A nanobody on the face of an archaeal OB domain

The target is an OB domain-containing protein from Archaea, a small β-barrel of a family that often binds nucleic acids. The binder is a nanobody of 125 residues. Everything below, contacts and outcomes alike, is a structure prediction model's view of the interface, not a laboratory result.

Target: MKAKDLRAESKVDSIELTVTSKGEVREFSSRSGAVGKVCDCKVKDADGDELQVTLWNEEIERVQANDRIRISNGWVREWRGNLQVSAGRYGRLEVLK

Starting nanobody: QVQLVESGGGLVQTGGSLRLSCAASGRISDDYTIGWFRQAPGKEREFVSSIDLGLDIMFYANSVKGRFTISRDNAKNTVYLQMNSLKAEDTAVYYCAAARYYIARAYKVEVYDYWGQGTQVTVSS

In silico complex, binder last:
């Protein structure tokens, strides 16, 4: 699938993206007191359309700028004309070689 | 649309504590983040803390980690900022704000759509 095929508030079966930049890594706390990390990154599809991907915890260290990644069973959000995709609990993020 | 009202500000001695409340009216859903910002005279508004209501995760500025705690009530109507071990540099007007769909960028003033009117916190020695 490509960014043009995505619909807000819906699932994406599989999308391949190239990471253009990683944003600032932010530390968070959960109610249980567990600590984690989150980072938004800018990506583009094969057509050059830009969107965002949220990386969590160990995903952050696995993904670098210029990597190709695949998100499977992801979720799509849209706000102010910007598409945001994440793998979430039920999806998967893979770094492609 | 969302309306936010802060309360709980006041005058407190160094080392003291205050608890701020941010009461929301209108529709607040789990896709909102509620943030606390503060502005001292002559300075820009700066990030203090935020809570993502859907994920129930919290963020803190480095200057307040270990001293401030953000939380919410079970009804999701009110977000609290417990401020302990207060210092003179914590003196500011504190604002609560609401944003949608921003997680890692919710420290930025420009991503917030709704703002309260502010509550003054003054820490004296």
């Amino acid at each position: 699938m490509k960014a043009k095929d995505l619909r807000a508030e819906s699932k994406v079966d599989s999308i391949e993206l190239t990471v253009t930049s990683k944003g600032e890594v932010r530390e968070f706390s959960s109610r249980s007191g567990a600590v984690g990390k989150v980072c938004d990154c800018k990506v583009k599809d094969a057509d050059g359309d830009e969107l965002q991907v949220t990386l969590w915890n160990e995903e952050i260290e696995r993904v670098q700028a210029n990597d190709r990644i695949r998100i499977s069973n992801g979720w799509v959000r849209e706000w102010r004309g910007n598409l945001q995709v994440s793998a979430g609990r039920y999806g998967r993020l893979e770094v492609l070689k | 649309q969302v309306q936010l009202v802060e309360s709980g500000g006041g005058l407190v001695q160094t080392g003291g504590s205050l608890r701020l409340s941010c009461a929301a009216s209108g529709r607040i859903s789990d896709d909102y983040t509620i943030g606390w910002f503060r502005q001292a005279p002559g300075k820009e508004r700066e990030f203090v803390s935020s809570i993502d209501l859907g994920l129930d995760i919290m963020f803190y500025a480095n200057s307040v980690k270990g001293r401030f705690t953000i939380s919410r009530d079970n009804a999701k109507n009110t977000v609290y900022l417990q401020m302990n071990s207060l210092k003179a540099e914590d003196t500011a007007v504190y604002y609560c704000a609401a944003a949608r769909y921003y997680i890692a960028r919710a420290y930025k003033v420009e991503v917030y759509d709704y703002w309260g009117q502010g509550t003054q916190v003054t820490v004296s020695s």

In the starting design, the binder reaches the target mostly through CDR2 and the long CDR3. The target offers a greasy patch (F28, V38, W56, W79) ringed by charge (E9, E24, E27, R31, R77, E78, R80). From CDR2, binder L55 and I57 lie against W56, I57 also covers F28, and F59 spreads over R26, E27, F28 and V38. Binder D56 forms a salt bridge with target R31, although framework R72 brings a like charge close to that same arginine. Framework K65 pairs with E27. In CDR3, Y101 and Y102 meet W79, I103 and A104 sit on V38, Y107 reaches E24 and R26, and D113 pairs with R80. This is the first template; a mutant replaces it only when it is predicted to bind better.

The first mutant combines I57A, written I57→A, with Y101→F and D113→N. I57 covers F28 and W56; Y101 hydrogen-bonds to E9 and packs against R77 and W79; D113 holds a salt bridge with R80. Predicted effect on affinity, I57→A + Y101→F + D113→N: strongly detrimental. The template stays. The model no longer places the three new residues with confidence, so there are no new contacts to read. One plausible cost is the charge lost at 113, since asparagine cannot form a salt bridge with R80.

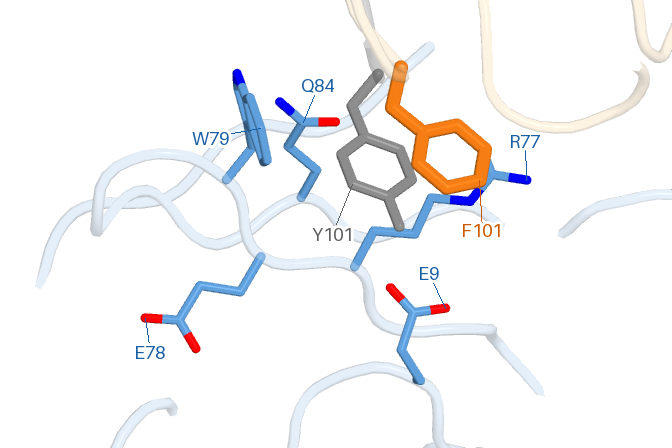
Y101→F near target E9, R77, E78, W79 and Q84, with the old side chain in gray, the new one in orange and the target in blue, laid onto the earlier design's pose. The close-ups each come from a single predicted structure, whose polar contacts are dashed; the text goes by what most predictions agree on, which may be fewer bonds.

The next mutant pairs D31→R with Y102→F. D31, in CDR1, has no steady contact with the target, while Y102 packs against W79. Against the target, D31→R + Y102→F is predicted to make for a worse binder, and the template is kept. Yet R31 of the binder now lies against E9, and F102 touches both W79 and Q84. These contacts look no poorer than the old ones, so they do not explain the result.

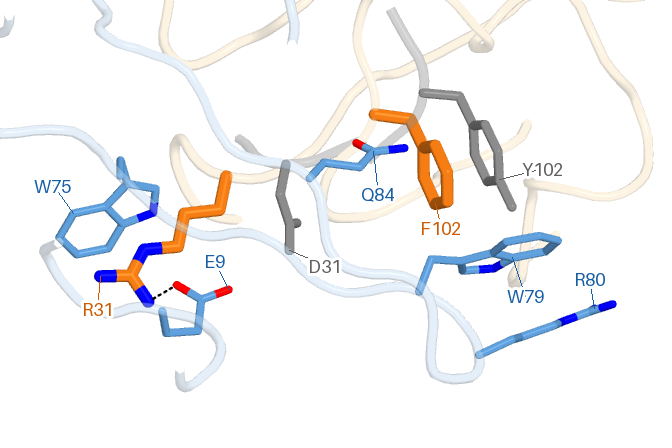
Y102→F and D31→R beside target E9, W75, W79, R80 and Q84.

Now three neighbors in CDR3 change together: A99→V, Y101→G and Y102→F. A99 has no steady contact; Y101 bonds to E9, lies on R77 and W79, and has a backbone hydrogen bond to Q84; Y102 packs on W79. Binding strength for this triple mutant seems higher than for the template, by prediction, and all three replacements carry forward. V99 only grazes W79 and G101 only grazes R77, while F102 settles on Q84 and V111 gains W79. Glycine's small size may give the crowded loop room to resettle, though the three effects cannot be separated.

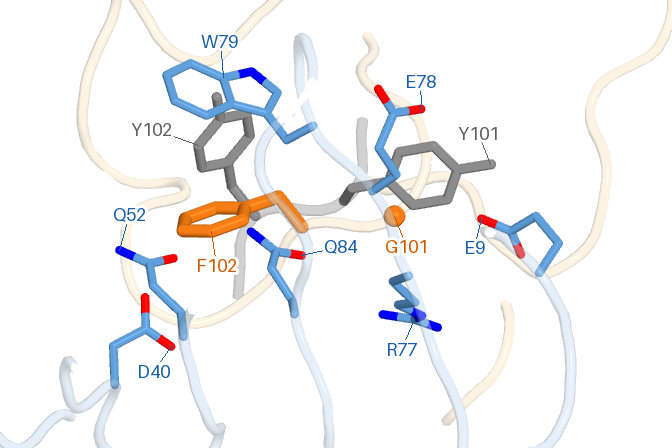
Y101→G and Y102→F near target E9, D40, Q52, R77, E78, W79 and Q84.

On this new template, the mutant is F59→M + G101→W + I103→V. F59 covers R26, E27, F28 and V38; G101 grazes R77; I103 grazes R26 and W56. With the template as reference, the predicted affinity of the binder decreases, so nothing is carried forward. M59 keeps R26 and F28 but gives up E27 and V38, W101 reaches E9 and R77, and V103 has no steady contact. Bringing bulk back at 101 may cost the loop more than the added contacts return.

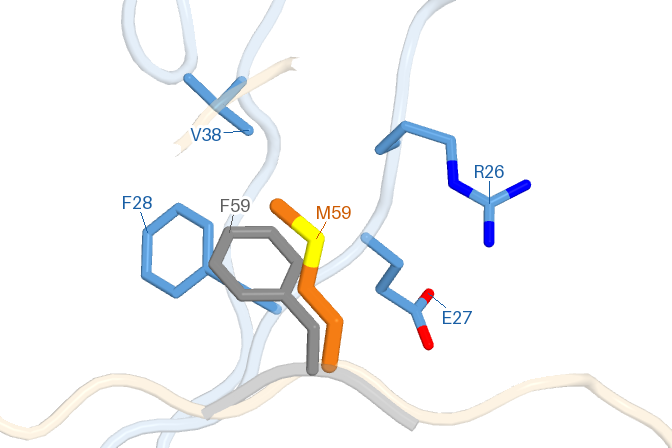
F59→M over target R26, E27, F28 and V38.

The replacements D31→R and I103→A come next. In the template, D31 grazes R77, and I103 lightly touches R26 and W56. Predicted effect on affinity, D31→R + I103→A: beneficial. Both enter the template. The binder's R31 packs against E9, where its positive charge suits the glutamate, and A103 brushes V38, D40 and T54. D31→R also appeared in a weaker mutant, so its share of this gain remains uncertain.

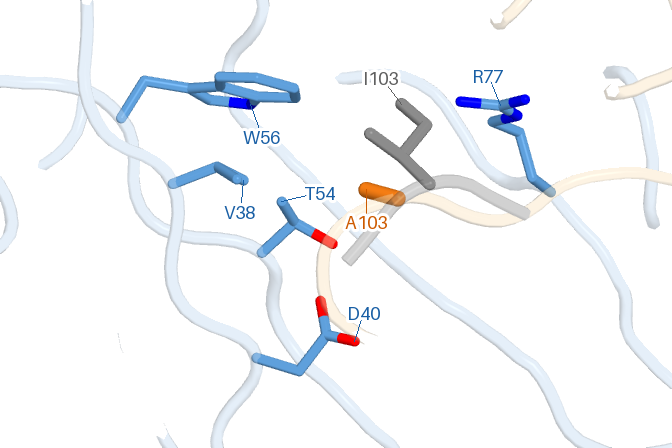
I103→A near target V38, D40, T54, W56 and R77.

The following mutant carries D52→N, R105→S and A106→V. D52 has a salt bridge with R77, R105 grazes D40, Q52 and W79, and A106 has no steady contact. Against the target, D52→N + R105→S + A106→V is predicted to make for a better binder, and the template takes on all three. N52 loses its contact and S105 grazes D40 and W79, but V106 now packs on W79, as does V99, and F102 moves onto V38 and W56. Valine's larger greasy surface may help at 106, and the lost salt bridge is evidently tolerated in this combination.

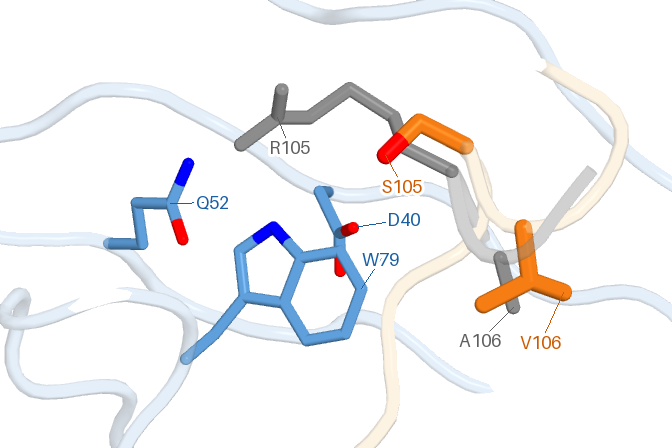
R105→S and A106→V near target D40, Q52 and W79.

Next, L55→T, F102→L and A103→F are made together. L55 grazes W56 and R77; F102 covers V38 and W56, with a backbone hydrogen bond to Q84; A103 packs on W79. Binding strength for this mutant seems much lower than for the template, by prediction, and the template stands. T55 has no steady contact, L102 keeps only W56, and F103 lies on W79 and Q84. V99 and V106 both lose W79. Leucine lacks the aromatic ring of F102, which may be part of the cost.

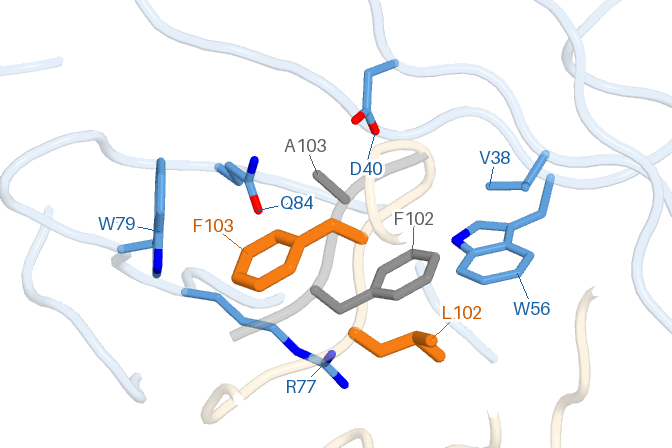
F102→L and A103→F around target V38, D40, W56, R77, W79 and Q84.

Position 59 changes again in F59→I + S105→G. F59 spans R26, E27, F28 and V38, and S105 grazes D40 and W79. With the template as reference, the affinity following this pair is predicted to decrease, and the template is unchanged. I59 touches only F28, G105 only grazes D40, and A104 loses its backbone hydrogen bond to R26. The smaller isoleucine probably covers less of the patch, but the glycine may contribute too.

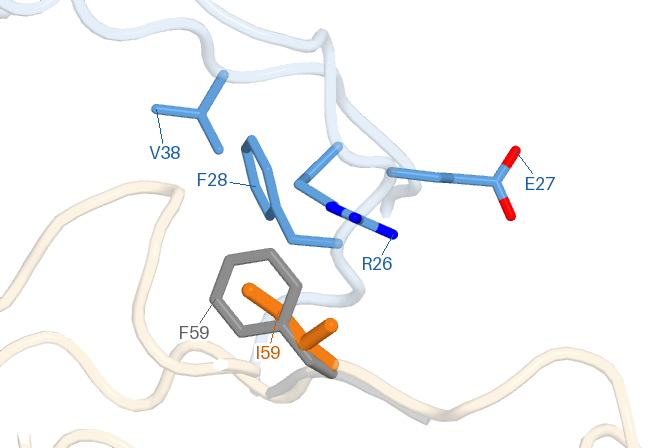
F59→I over target R26, E27, F28 and V38.

Another aliphatic residue appears in D56→S + F59→L. D56 packs on target R31, with a salt bridge and a backbone-to-backbone hydrogen bond, and F59 covers its usual four residues. Predicted effect on affinity, D56→S + F59→L: none expected. With no gain, the template is kept. S56 retains the backbone bond and adds another hydrogen bond to target R31, while L59 keeps only F28. Serine's polar hydroxyl may soften the loss of charge, and A104 picks up V38 and C39.

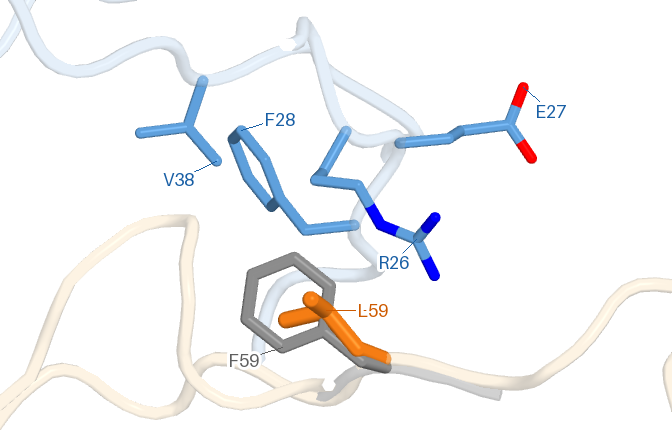
F59→L over target R26, E27, F28 and V38.

The next mutant is R100→K + G101→S + Y107→F. R100 has a salt bridge with E78, G101 grazes E78 and W79, and Y107 hydrogen-bonds to E24 while lying on R26. Against the target, these replacements are predicted to make for a much worse binder, so the template remains. K100 only grazes E9, E78 and W79, S101 bonds to Q84, and F107 keeps R26 but not E24. Phenylalanine has no hydroxyl with which to replace that bond, a likely loss among several.

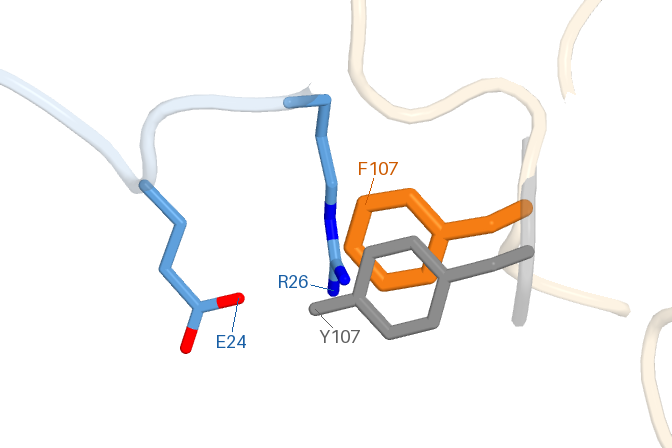
Y107→F beside target E24 and R26.

D56→G, V99→P and G101→Y now go in together. D56 makes its salt bridge with target R31, V99 packs on W79, and G101 grazes E78 and W79. Binding strength for this mutant seems far lower than for the template, by prediction, and none of it is kept. The model gives no trustworthy placement for the new residues. Proline's rigid ring may disturb the loop at 99, but the trial cannot single it out.

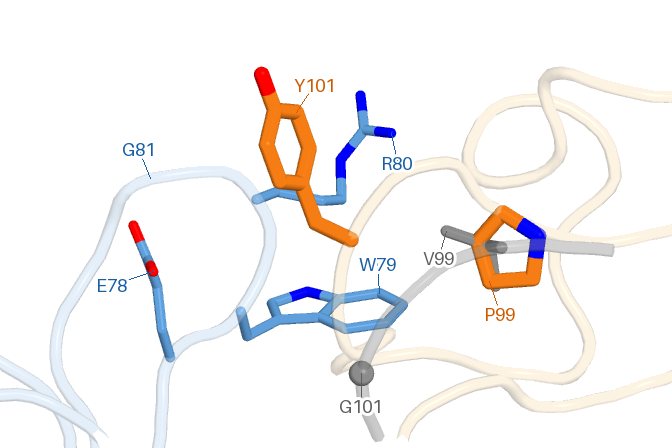
G101→Y and V99→P near target E78, W79, R80 and G81, laid onto the earlier design's pose.

In F59→W + A104→R + Y107→E, F59 again starts on R26, E27, F28 and V38. A104 has backbone hydrogen bonds to R26 and D40, and Y107 meets E24 and R26. With the template as reference, the predicted affinity decreases sharply, and the template holds. Here too the new side chains cannot be placed reliably. Glutamate at 107 would bring negative charge near E24, a probable source of repulsion.

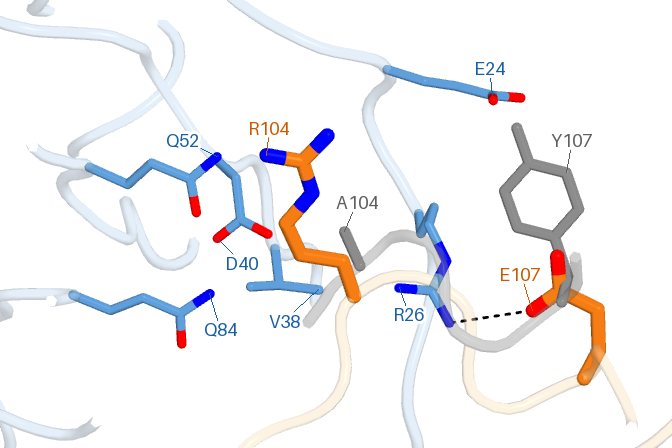
A104→R and Y107→E near target E24, R26, V38, D40, Q52 and Q84.

The pair D56→T + V111→Y follows. D56 holds target R31 by charge and hydrogen bonding; V111 packs on W79 and R80 and has a backbone hydrogen bond to R80. Predicted effect on affinity, D56→T + V111→Y: strongly detrimental. The template does not change. T56 still packs on and hydrogen-bonds to target R31, but Y111 keeps only W79. Tyrosine's extra size may fit poorly at 111, although the charge lost at 56 could matter as well.

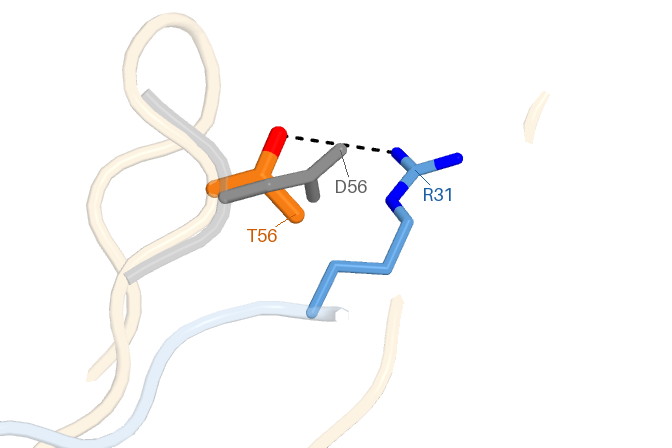
D56→T beside target R31.

Two side chains shrink in F102→V + A103→G. F102 covers V38 and W56 and has its backbone bond to Q84, while A103 packs on W79. Against the target, F102→V + A103→G is predicted to make for a much worse binder, and the template stays. V102 merely grazes W56, W79 and Q84, and G103 grazes D40, W79 and Q84. The loss of greasy surface is a reasonable explanation, even though L55 and A104 gain contacts nearby.

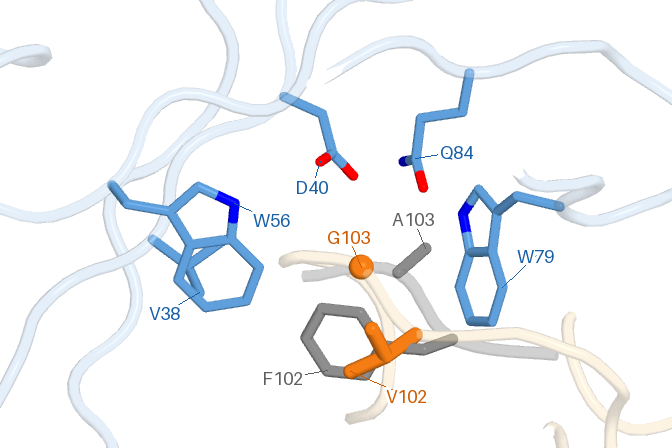
F102→V and A103→G near target V38, D40, W56, W79 and Q84.

Tryptophan returns in F59→W + S105→G + V106→A. F59 rests on its four residues, S105 grazes D40 and W79, and V106 packs on W79. Binding strength for this mutant seems far lower than for the template, by prediction, so it is set aside. W59 keeps R26 and F28 but not E27 or V38, G105 has no steady contact, and A106 only grazes W79. Alanine's smaller surface at 106 may account for some of the loss.

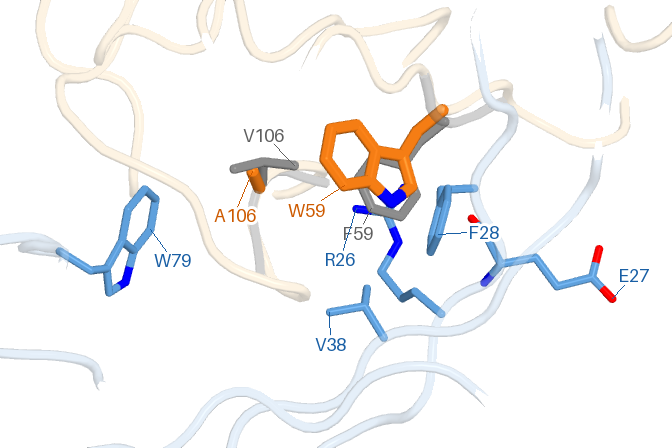
F59→W and V106→A near target R26, E27, F28, V38 and W79.

The mutant R31→S + A103→T changes two residues of the binder. Its R31 packs on E9, and A103 packs on W79. With the template as reference, the affinity following this pair is predicted to decrease, and the template is retained. S31 has no steady contact; T103 keeps W79 and gains a hydrogen bond to D40, but V99 and V106 lose W79. Serine lacks the positive charge that suited E9, which may outweigh the new bond.

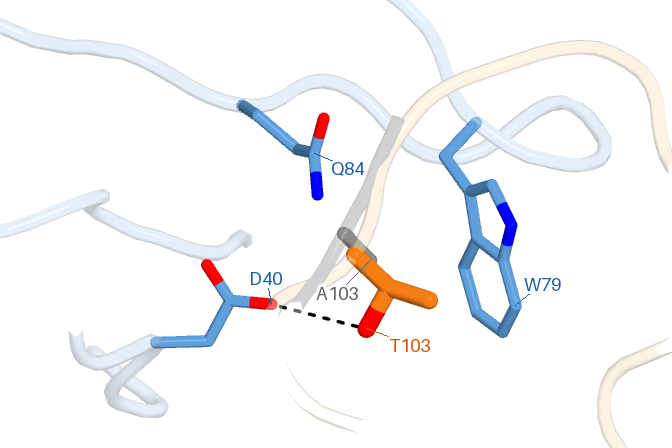
A103→T near target D40, W79 and Q84.

Next come D56→H, F102→E and D113→T. D56 is paired with target R31, F102 covers V38 and W56, and D113 has its salt bridge with R80. Predicted effect on affinity, D56→H + F102→E + D113→T: strongly detrimental. The template is kept. H56 still packs on target R31, E102 only grazes R77, E78, W79 and Q84, and T113 has no steady contact. An acidic side chain is a poor substitute for phenylalanine on a greasy patch, and probably worse near E78.

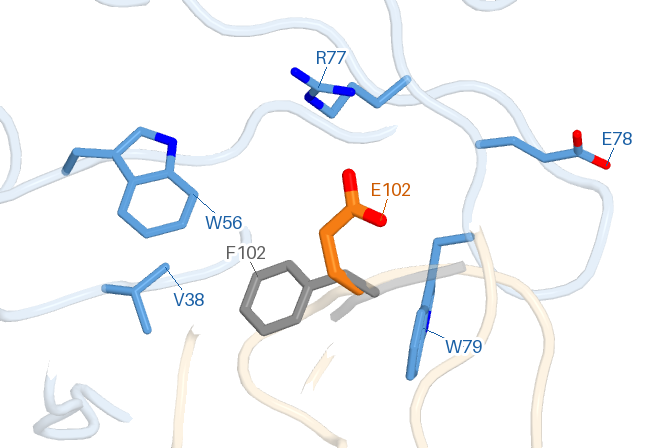
F102→E near target V38, W56, R77, E78 and W79.

L55→I, F59→P and S105→A are then combined. L55 grazes W56 and R77, F59 covers R26, E27, F28 and V38, and S105 grazes D40 and W79. Against the target, this combination is predicted to make for a much worse binder, and the template survives unchanged. No confident placement emerges for the three residues. Proline is rigid and lacks an aromatic ring, so it is a likely, though unproven, contributor.

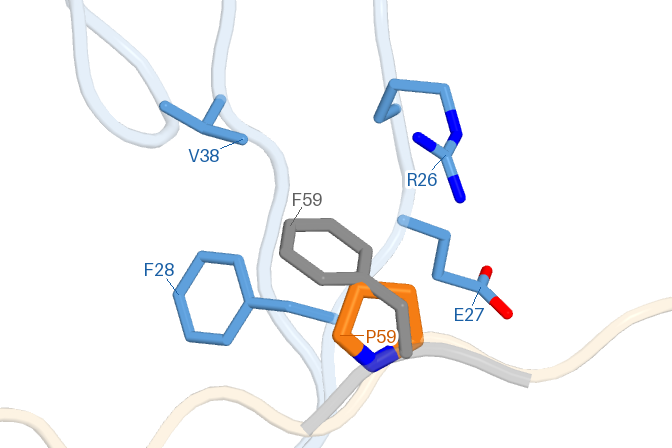
F59→P near target R26, E27, F28 and V38, laid onto the earlier design's pose.

The best design is therefore the template formed by D52→N + R105→S + A106→V on top of the earlier gains. It differs from the start at eight positions (D31→R, D52→N, A99→V, Y101→G, Y102→F, I103→A, R105→S and A106→V) and is predicted to bind far better than the starting design.

Final nanobody: QVQLVESGGGLVQTGGSLRLSCAASGRISDRYTIGWFRQAPGKEREFVSSINLGLDIMFYANSVKGRFTISRDNAKNTVYLQMNSLKAEDTAVYYCAAVRGFAASVYKVEVYDYWGQGTQVTVSS

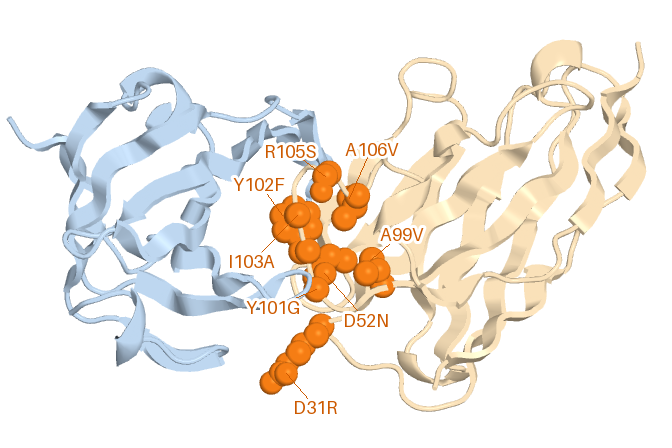
The final complex, with the target in pale blue, the binder in pale orange and the side chains that differ from the start as orange spheres.

What does this target want from a binder? The predictions favor greasy side chains over its central patch, with matched charges around the rim. At 102, phenylalanine is favored over V38 and W56; leucine, valine and glutamate all came in much weaker mutants. At 59, phenylalanine is the safest choice: leucine held level alongside D56→S, while methionine, isoleucine, tryptophan and proline all accompanied losses. Valines at 99 and 106 suit W79, and alanine at 103 did better than the alternatives tried after it. Glycine is favored at 101, where serine, tryptophan and tyrosine each came with a loss once it was in place.

Around the rim, the predictions favor arginine at binder position 31 near E9, arginine at 100 for E78, tyrosine at 107 for E24 and R26, and aspartate at 113 for R80. Aspartate at 56 suits target R31, though serine may serve. What to avoid is acid near E24 or E78, proline at 59 or 99, and the loss of charge at 113. Most of these replacements were tested in company, so each is a lead to test alone, not a settled rule.